# Nanobody variants against a DUF3783 domain

The target is a DUF3783 domain-containing protein from Bacillota.

Target sequence: MNAKLIIYRKEKIQNYESLKQLCLLMNIEIILLNEQMTQNKVKDILNKKIKKTKKNNLEAAVVVFSNVASLQMDQILSKLKNNSTLCLKAVVTATNYNWTFEKLVLHLLEEYQKNK

Starting nanobody, numbered sequentially along the chain: QVQLQESGGGLVQAGGSLRLSCAASGSTSSINAMGWYRQAPGKEREFVAGILRSGSTNYADSVKGRFTISRDNAKNTVYLQMNSLKPEDTAVYYCAVSNRNAGPEVLQYPGLYDYWGQGTQVTVSS

Backbone model:
């Protein structure tokens, strides 16, 4: 299975170009989402079967890790340490694989609000 | 800009209990994730347990049912209650914290954490 990162709002990720080069080096595919793709299921995004959906502007940058090895994960997380903008992070699980990306993000935002 | 002070380590007989504490000071208002890692001589550092400000937790399989992580948000302090200790639990235990937002499943990755303590020795004798 191929290692992948789903990234929503790359423009909010301060060192995105450095992250992109690291992923290229590690053979990790980046899948970029915009606001017209958020109602696709995570599984369909990972399989590159993305349809244009109703525009929905989610308020955070999001990075979702799929099949990324632990050492690669640590390196990517280190690249994200200096990001000043809210950046939600998740790992694909058997449960959230079947969720829409929007549902995943709303779930992460609920956790964030509880932590305020 | 965050300082961590660990306490509660020591020598204990197998089957015994210890409670570790880690108090965070400095710029603590944004601390979200708090966790414990351990490293035995000659081994790689490994995840033990993590907790988010919300109370959501994650545990390594090797400690589930025996260890309990908790936190006091008012004191910016994380605790690790270690019960039914085994010689295999002998290690230096490190506290770590992060201000980053993440789901509980990310707690196990050291790259999440921005600040680390100096560690406290736990020795479990048979």
């Amino acid at each position: 299975m191929n290692a992948k990162l789903i990234i929503y709002r790359k423009e909010k990720i301060q060192n995105y170009e450095s992250l992109k080069q690291l992923c290229l080096l590690m053979n990790i595919e980046i899948i970029l989402l915009n606001e017209q793709m958020t109602q696709n299921k995570v599984k369909d995004i990972l399989n590159k079967k993305i349809k244009k959906t109703k525009k929905n502007n989610l308020e955070a940058a999001v990075v979702v890790f799929s099949n990324v090895a632990s050492l690669q994960m640590d390196q990517i997380l280190s690249k994200l340490k200096n990001n000043s903008t809210l950046c939600l992070k998740a790992v694909v699980t058997a449960t959230n694989y079947n969720w829409t990306f929007e549902k995943l993000v709303l779930h992460l935002l609920e956790e964030y609000q509880k932590n305020k | 800009q965050v300082q961590l002070q660990e306490s509660g380590g020591g020598l204990v007989q197998a089957g015994g209990s210890l409670r570790l504490s880690c108090a965070a000071s400095g710029s603590t208002s944004s601390i979200n994730a708090m966790g414990w890692y351990r490293q035995a001589p000659g081994k790689e550092r490994e995840f033990v347990a993590g907790i988010l400000r919300s109370g959501s937790t994650n545990y390594a399989d090797s400690v589930k049912g025996r260890f309990t992580i908790s936190r006091d948000n008012a004191k910016n302090t994380v605790y690790l209650q270690m019960n039914s200790l085994k010689p295999e639990d002998t290690a230096v235990y490190y506290c770590a914290v992060s201000n980053r937002n993440a789901g509980p499943e990310v707690l196990q990755y050291p790259g999440l954490y921005d600040y680390w303590g100096q560690g406290t020795q736990v020795t479990v004798s048979s």

All structures here are models, and each verdict on binding comes from computation rather than measurement.

## 1. L112R

With the starting nanobody as the baseline, what does the CDR3 replacement L112R do?

Result: It is predicted to diminish binding. The binder's Leu112 only grazes the target's Leu77, and with arginine the complex cannot be modelled reliably. A charged group may be unwelcome beside that nonpolar side chain, although so light a contact explains little.

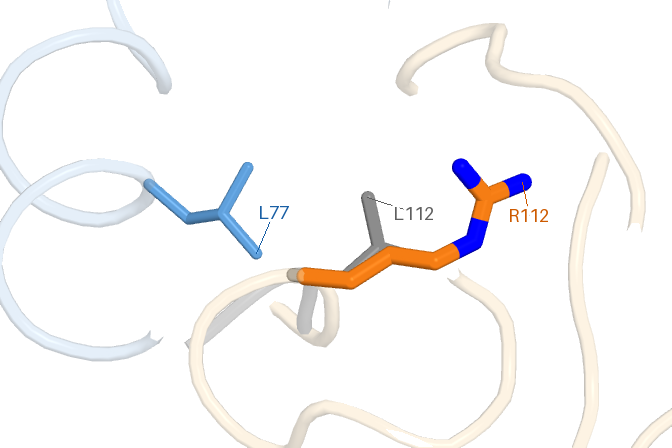
Close-up of L112R and the target's Leu77, with the old side chain gray, the new one orange and target residues blue. These views use one predicted model apiece and draw its polar contacts as dashes; the text follows the consensus of the predictions, so the two can differ.

## 2. P110I

How does the nanobody fare with P110I in CDR3?

Result: The variant is expected to be a weaker binder. The binder's Pro110 rests against Asp74 on a target helix, while the isoleucine variant has no dependable docked structure. Proline restricts the backbone, so its ring may help hold this part of the loop in shape.

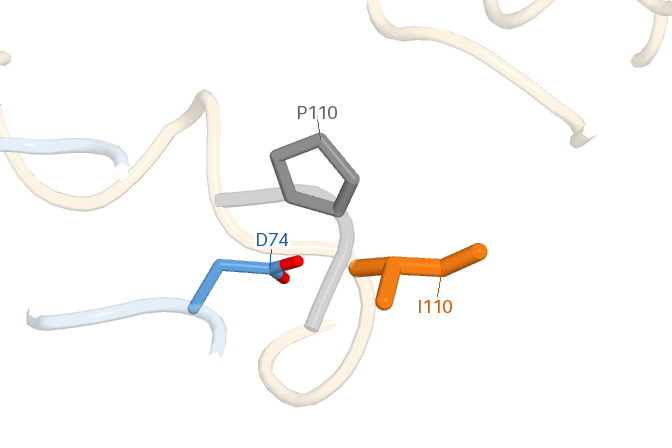
P110I beside the target's Asp74.

## 3. R100L

What follows from R100L, also in CDR3?

Result: The modelled interface improves, and this variant becomes the baseline. The binder's Arg100 hydrogen-bonds to the backbone of the target's Leu77 and lies against its Lys81. Leucine gives up the hydrogen bond but keeps the Lys81 contact, and the binder's Ala102 now meets the target's Lys89. Removing a positive charge near two lysines probably outweighs the lost bond.

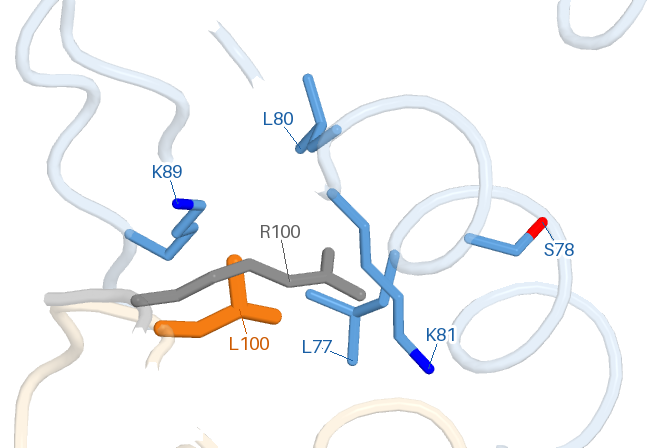
R100L with target residues Leu77, Lys81 and Lys89.

## 4. G111S

What is the effect of adding a small side chain in CDR3 through G111S?

Result: The variant is predicted to bind worse. The binder's Gly111 uses its backbone to hydrogen-bond with the target's Asp74 and Lys81. With serine, the nanobody's placement becomes uncertain. Glycine may allow a close approach, or a backbone bend, that a side chain hinders.

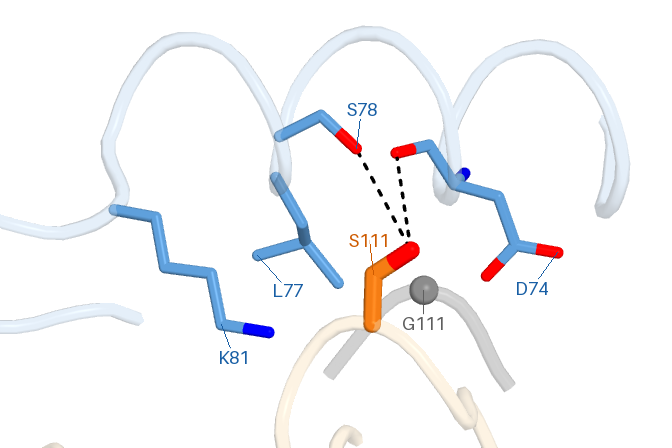
G111S near the target's Asp74 and Lys81.

## 5. Y109H

How does exchanging one CDR3 ring for another, Y109H, compare with the baseline?

Result: The modelled interface deteriorates sharply. The binder's Tyr109 lies across Ser70 and Met73 on a target helix, and the histidine variant yields no trustworthy complex. Histidine's smaller, more polar ring probably cannot cover this surface as tyrosine does.

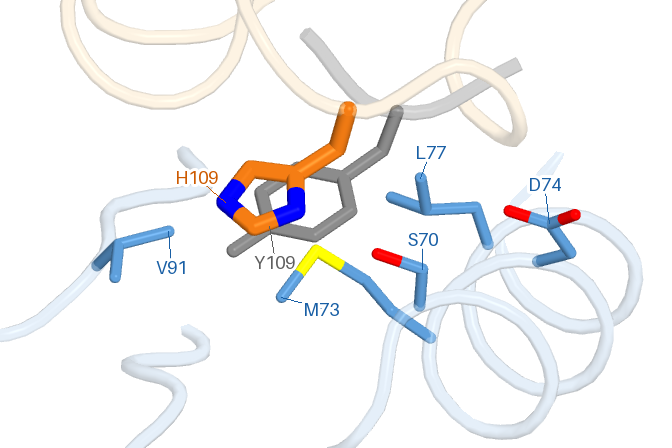
Y109H with the target's Ser70, Met73 and neighbouring residues.

## 6. G111D

What happens when the CDR3 glycine becomes aspartate, in G111D?

Result: This is predicted to diminish binding greatly. No reliable structure emerges to show whether the backbone bonds from the binder's Gly111 to the target's Asp74 and Lys81 survive. Both serine and aspartate may crowd a spot suited to glycine, and repulsion from Asp74 could explain why aspartate costs more.

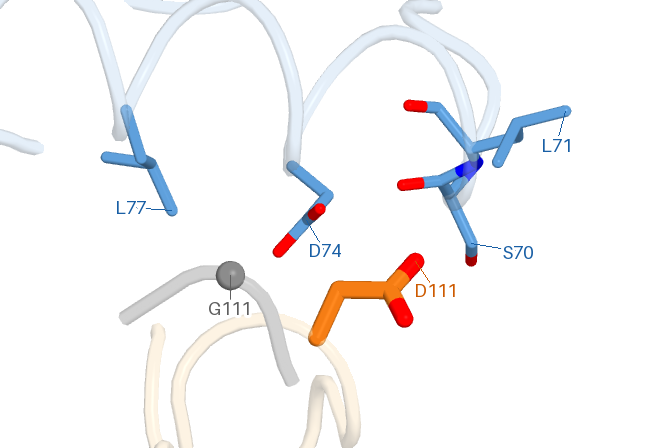
G111D near the target's Asp74 and Leu77.

## 7. A102I

How does enlarging a nonpolar CDR3 residue with A102I affect the design?

Result: The variant is expected to be a much weaker binder. The binder's Ala102 touches Lys89 on a target strand, whereas isoleucine leaves the binding arrangement unresolved. There may be room for a methyl group here but not for a bulky, branched side chain.

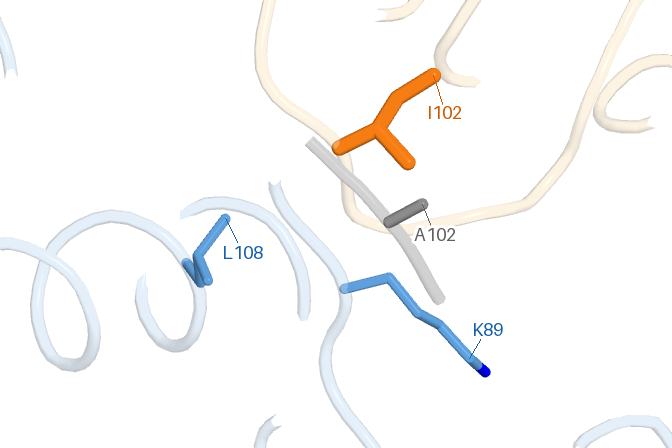
A102I alongside the target's Lys89 and Leu108.

## 8. N101D

What does N101D, an amide-to-acid replacement in CDR3, do?

Result: Predicted binding is essentially unchanged, and the baseline stays. Like the binder's Asn101, aspartate sits against the target's Leu86 and Tyr112 and forms a backbone-to-backbone hydrogen bond with its Lys89. It adds a further bond from its own backbone to Lys89.

Elsewhere, the binder's Arg53 gains a hydrogen bond to the backbone of the target's Asn115, while the binder's Pro110 loses its packing against the target's Asp74. These shifts may cancel, and the similar shapes of asparagine and aspartate seem to matter more than their charge.

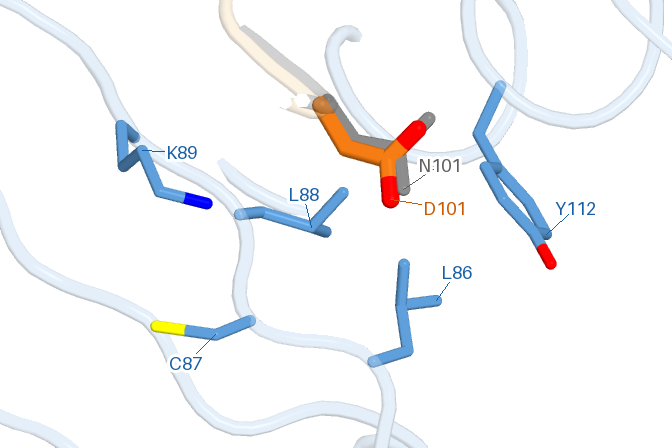
N101D among target residues Leu86, Lys89 and Tyr112.

## 9. S54N

In CDR2, how does S54N turn out?

Result: The variant is predicted to bind far worse. The binder's Ser54 hydrogen-bonds to the target's Glu111, touches its Lys114 and bonds through the backbone to its Asn115. The asparagine variant cannot be docked with confidence. Although asparagine also forms hydrogen bonds, its larger side chain probably fits poorly among these three partners.

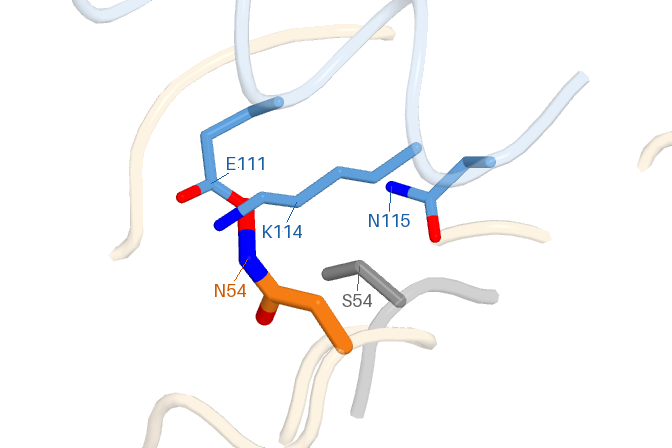
S54N with the target's Glu111, Lys114 and Asn115.

## 10. Y109L

What is the outcome of the CDR3 replacement Y109L?

Result: A large drop in binding is predicted. Leucine gives no credible complex in place of the one where the binder's Tyr109 covers the target's Ser70 and Met73. Since histidine also fares badly, neither a ring nor nonpolar character seems sufficient alone. Tyrosine's broad face and reach are the likely assets.

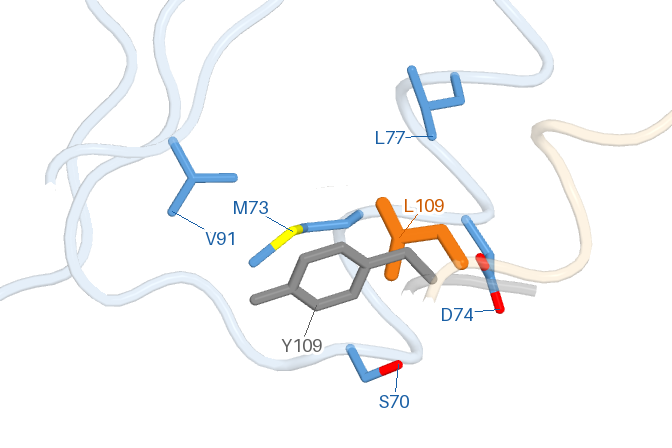
Y109L near the target's Ser70 and Met73.

## 11. S56L

How does S56L in CDR2 change the picture?

Result: The modelled interface deteriorates. The binder's Ser56 hydrogen-bonds to Glu111 on a target helix. Leucine still touches that glutamate but has no side-chain group that can bond to it. Nonpolar contact appears to be a poor substitute for a hydroxyl beside a carboxylate.

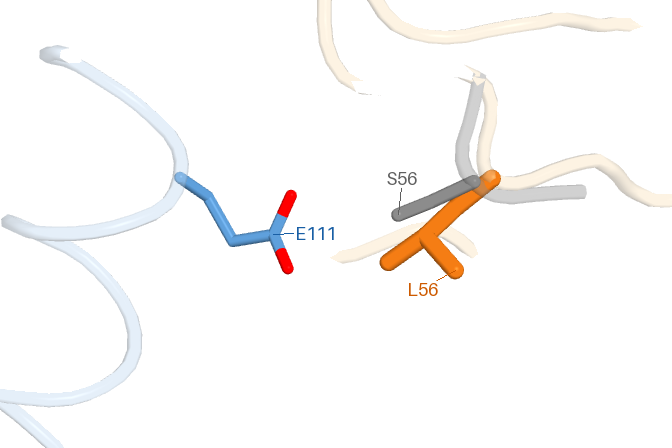
S56L next to the target's Glu111.

## 12. L52G

What comes of removing a CDR2 side chain with L52G?

Result: The replacement is predicted to diminish binding severely. The binder's Leu52 leans on the target's Glu111, and with glycine the model finds no convincing way to seat the nanobody. Glycine removes that packing surface and may also loosen the loop that carries the binder's Ser54 and Ser56.

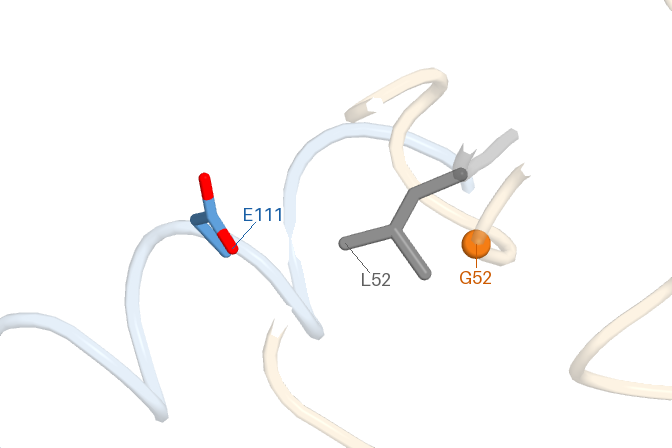
L52G and the target's Glu111.

## 13. V106Q

Back in CDR3, how does V106Q fare?

Result: This variant is expected to be a far weaker binder. The binder's Val106 nestles against the target's Leu77, on a helix, and Ala90, on a strand. With glutamine, no well-defined complex is obtained. Both partners are nonpolar, so a longer side chain ending in a polar amide probably suits neither the space nor its chemistry.

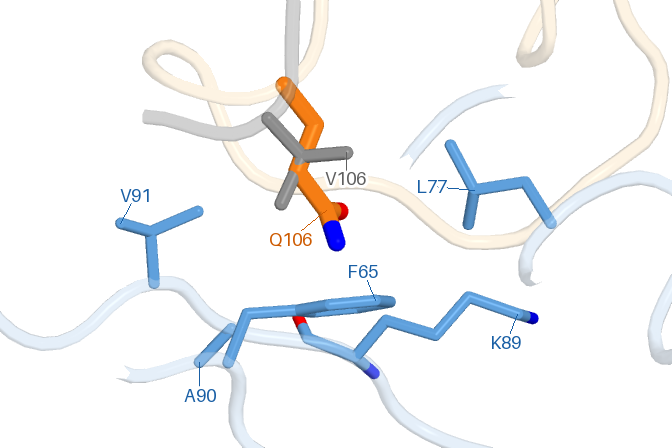
V106Q with the target's Leu77, Ala90 and surrounding residues.

## 14. S56Y

What does an aromatic side chain in CDR2, introduced by S56Y, do?

Result: The variant is predicted to bind much worse. The binder's Ser56 offers a hydroxyl to the target's Glu111. Tyrosine carries one too, but much farther from the backbone, and its modelled placement on the target is unreliable. Together with the leucine variant, this suggests that the position needs a short hydrogen-bond donor.

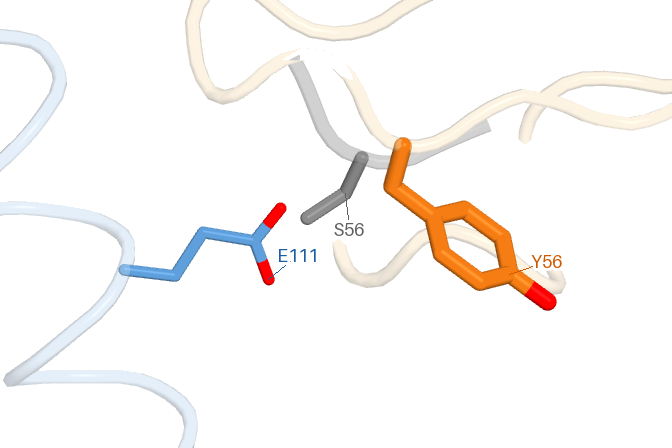
S56Y beside the target's Glu111.

## 15. N101P

How does the design respond to N101P in CDR3?

Result: The modelled interface improves greatly, and the variant, which also carries R100L, becomes the baseline. Proline keeps the contacts of the binder's Asn101 with the target's Leu86 and Tyr112, along with the backbone-to-backbone hydrogen bond to its Lys89. It also reaches the target's Leu88.

Elsewhere, the binder's Ser54 gains packing against the target's Glu111. The binder's Asn32 loses its hydrogen bond to the target's Asn115, and the binder's Ala102 loses contact with Lys89. A nonpolar ring probably suits two leucines and a tyrosine better than asparagine or aspartate does, and it may also stiffen the loop in a useful shape.

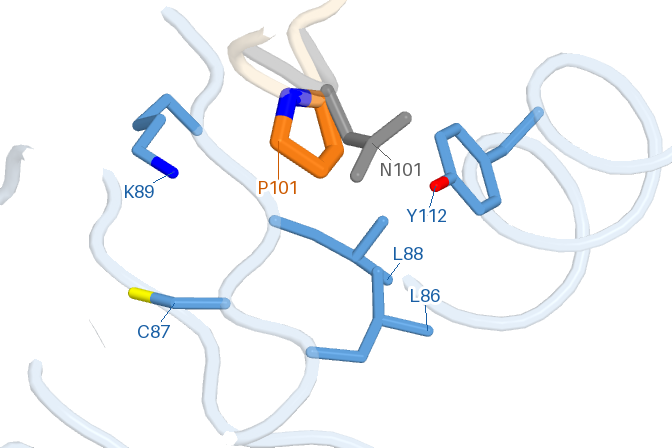
N101P among the target's Leu86, Leu88, Lys89 and Tyr112.

## 16. S56M

What is the effect of placing a flexible side chain in CDR2 with S56M?

Result: The variant is expected to be a weaker binder. Methionine touches the target's Glu111 but lacks the hydrogen bond that the binder's Ser56 makes to it. The binder's Ser54 also loses its backbone bond to the target's Asn115. Leucine, tyrosine and methionine all fall short of serine, which points to a preference for a small polar residue.

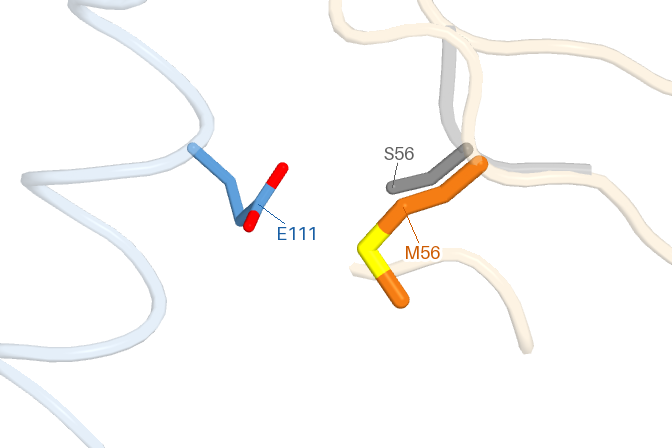
S56M near the target's Glu111.

## 17. L100E

What happens when L100E puts a negative charge in CDR3?

Result: The replacement is predicted to boost binding and is carried into the baseline. The binder's Leu100 lies against the target's Lys81 and Lys89. Glutamate keeps both contacts, adds a salt bridge with Lys89 and hydrogen-bonds to the backbone of the target's Asn82. The progression from positive arginine through neutral leucine to negative glutamate suggests that complementing the lysines' charge is what counts here.

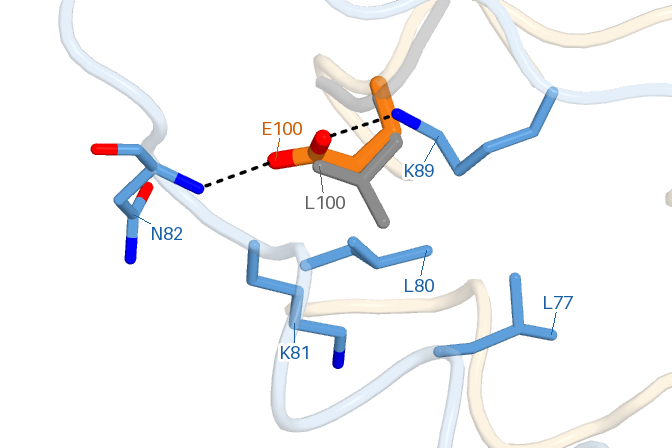
L100E with target residues Lys81, Asn82 and Lys89.

## 18. P110Y

How does P110Y in CDR3 compare with the baseline?

Result: The variant is predicted to bind worse, so the baseline stands. The binder's Pro110 now only brushes the target's Asp74, whereas tyrosine forms a hydrogen bond to it through the backbone. The binder's Tyr109 gains contact with the target's Leu77, and the binder's Arg53 loses contact with the target's Lys116.

These contacts do not clearly explain the decline. As isoleucine also does worse here, proline's value may lie in shaping the loop.

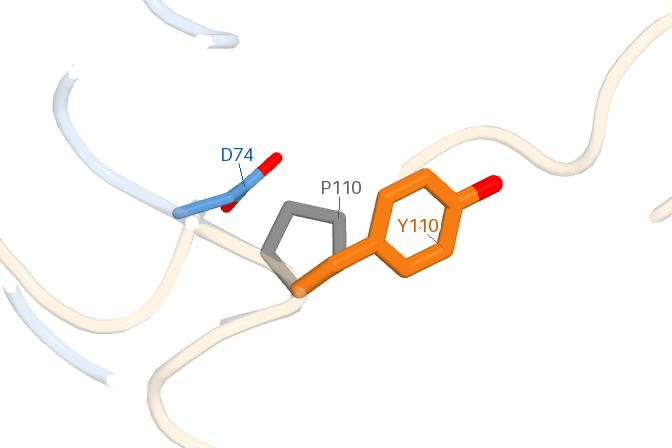
P110Y next to the target's Asp74.

## The best design and what the target wants

The best design is the variant from trial 17, which differs from the start by R100E and N101P. It is predicted to bind far better than the starting nanobody, and its interface is modelled with confidence.

Final sequence: QVQLQESGGGLVQAGGSLRLSCAASGSTSSINAMGWYRQAPGKEREFVAGILRSGSTNYADSVKGRFTISRDNAKNTVYLQMNSLKPEDTAVYYCAVSNEPAGPEVLQYPGLYDYWGQGTQVTVSS

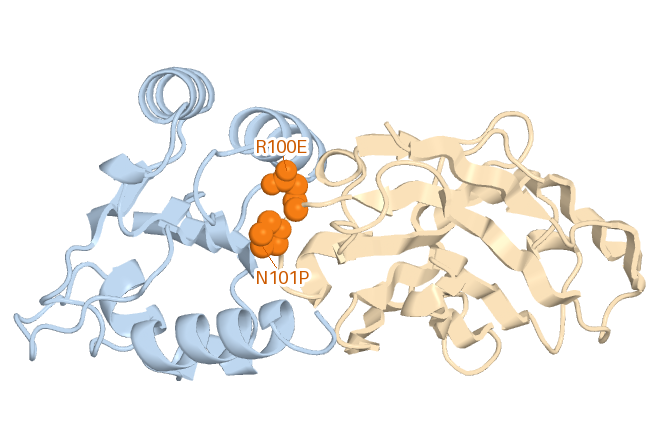
The whole final complex, with the target pale blue, the binder pale orange and the side chains that differ from the start as orange spheres.

In CDR3, the predictions favor an acidic side chain at binder position 100, facing the target's Lys81 and Lys89, and proline at 101, against the target's Leu86, Leu88 and Tyr112. They also favor a small residue at 102, compact nonpolar valine at 106 against the target's Leu77 and Ala90, and tyrosine at 109 over the target's Ser70 and Met73. The binder's Pro110, Gly111 and Leu112 are best kept, with glycine's backbone bonding to the target's Asp74 and Lys81.

In CDR2, the predictions favor leucine at 52 and small hydroxyl-bearing serines at 54 and 56, all gathered around the target's Glu111.

The choices they disfavor are positive charge at binder positions 100 and 112, added bulk at 54, 56, 102 and 111, a polar side chain at 106, smaller residues at 52 and 109, and loss of the proline at 110.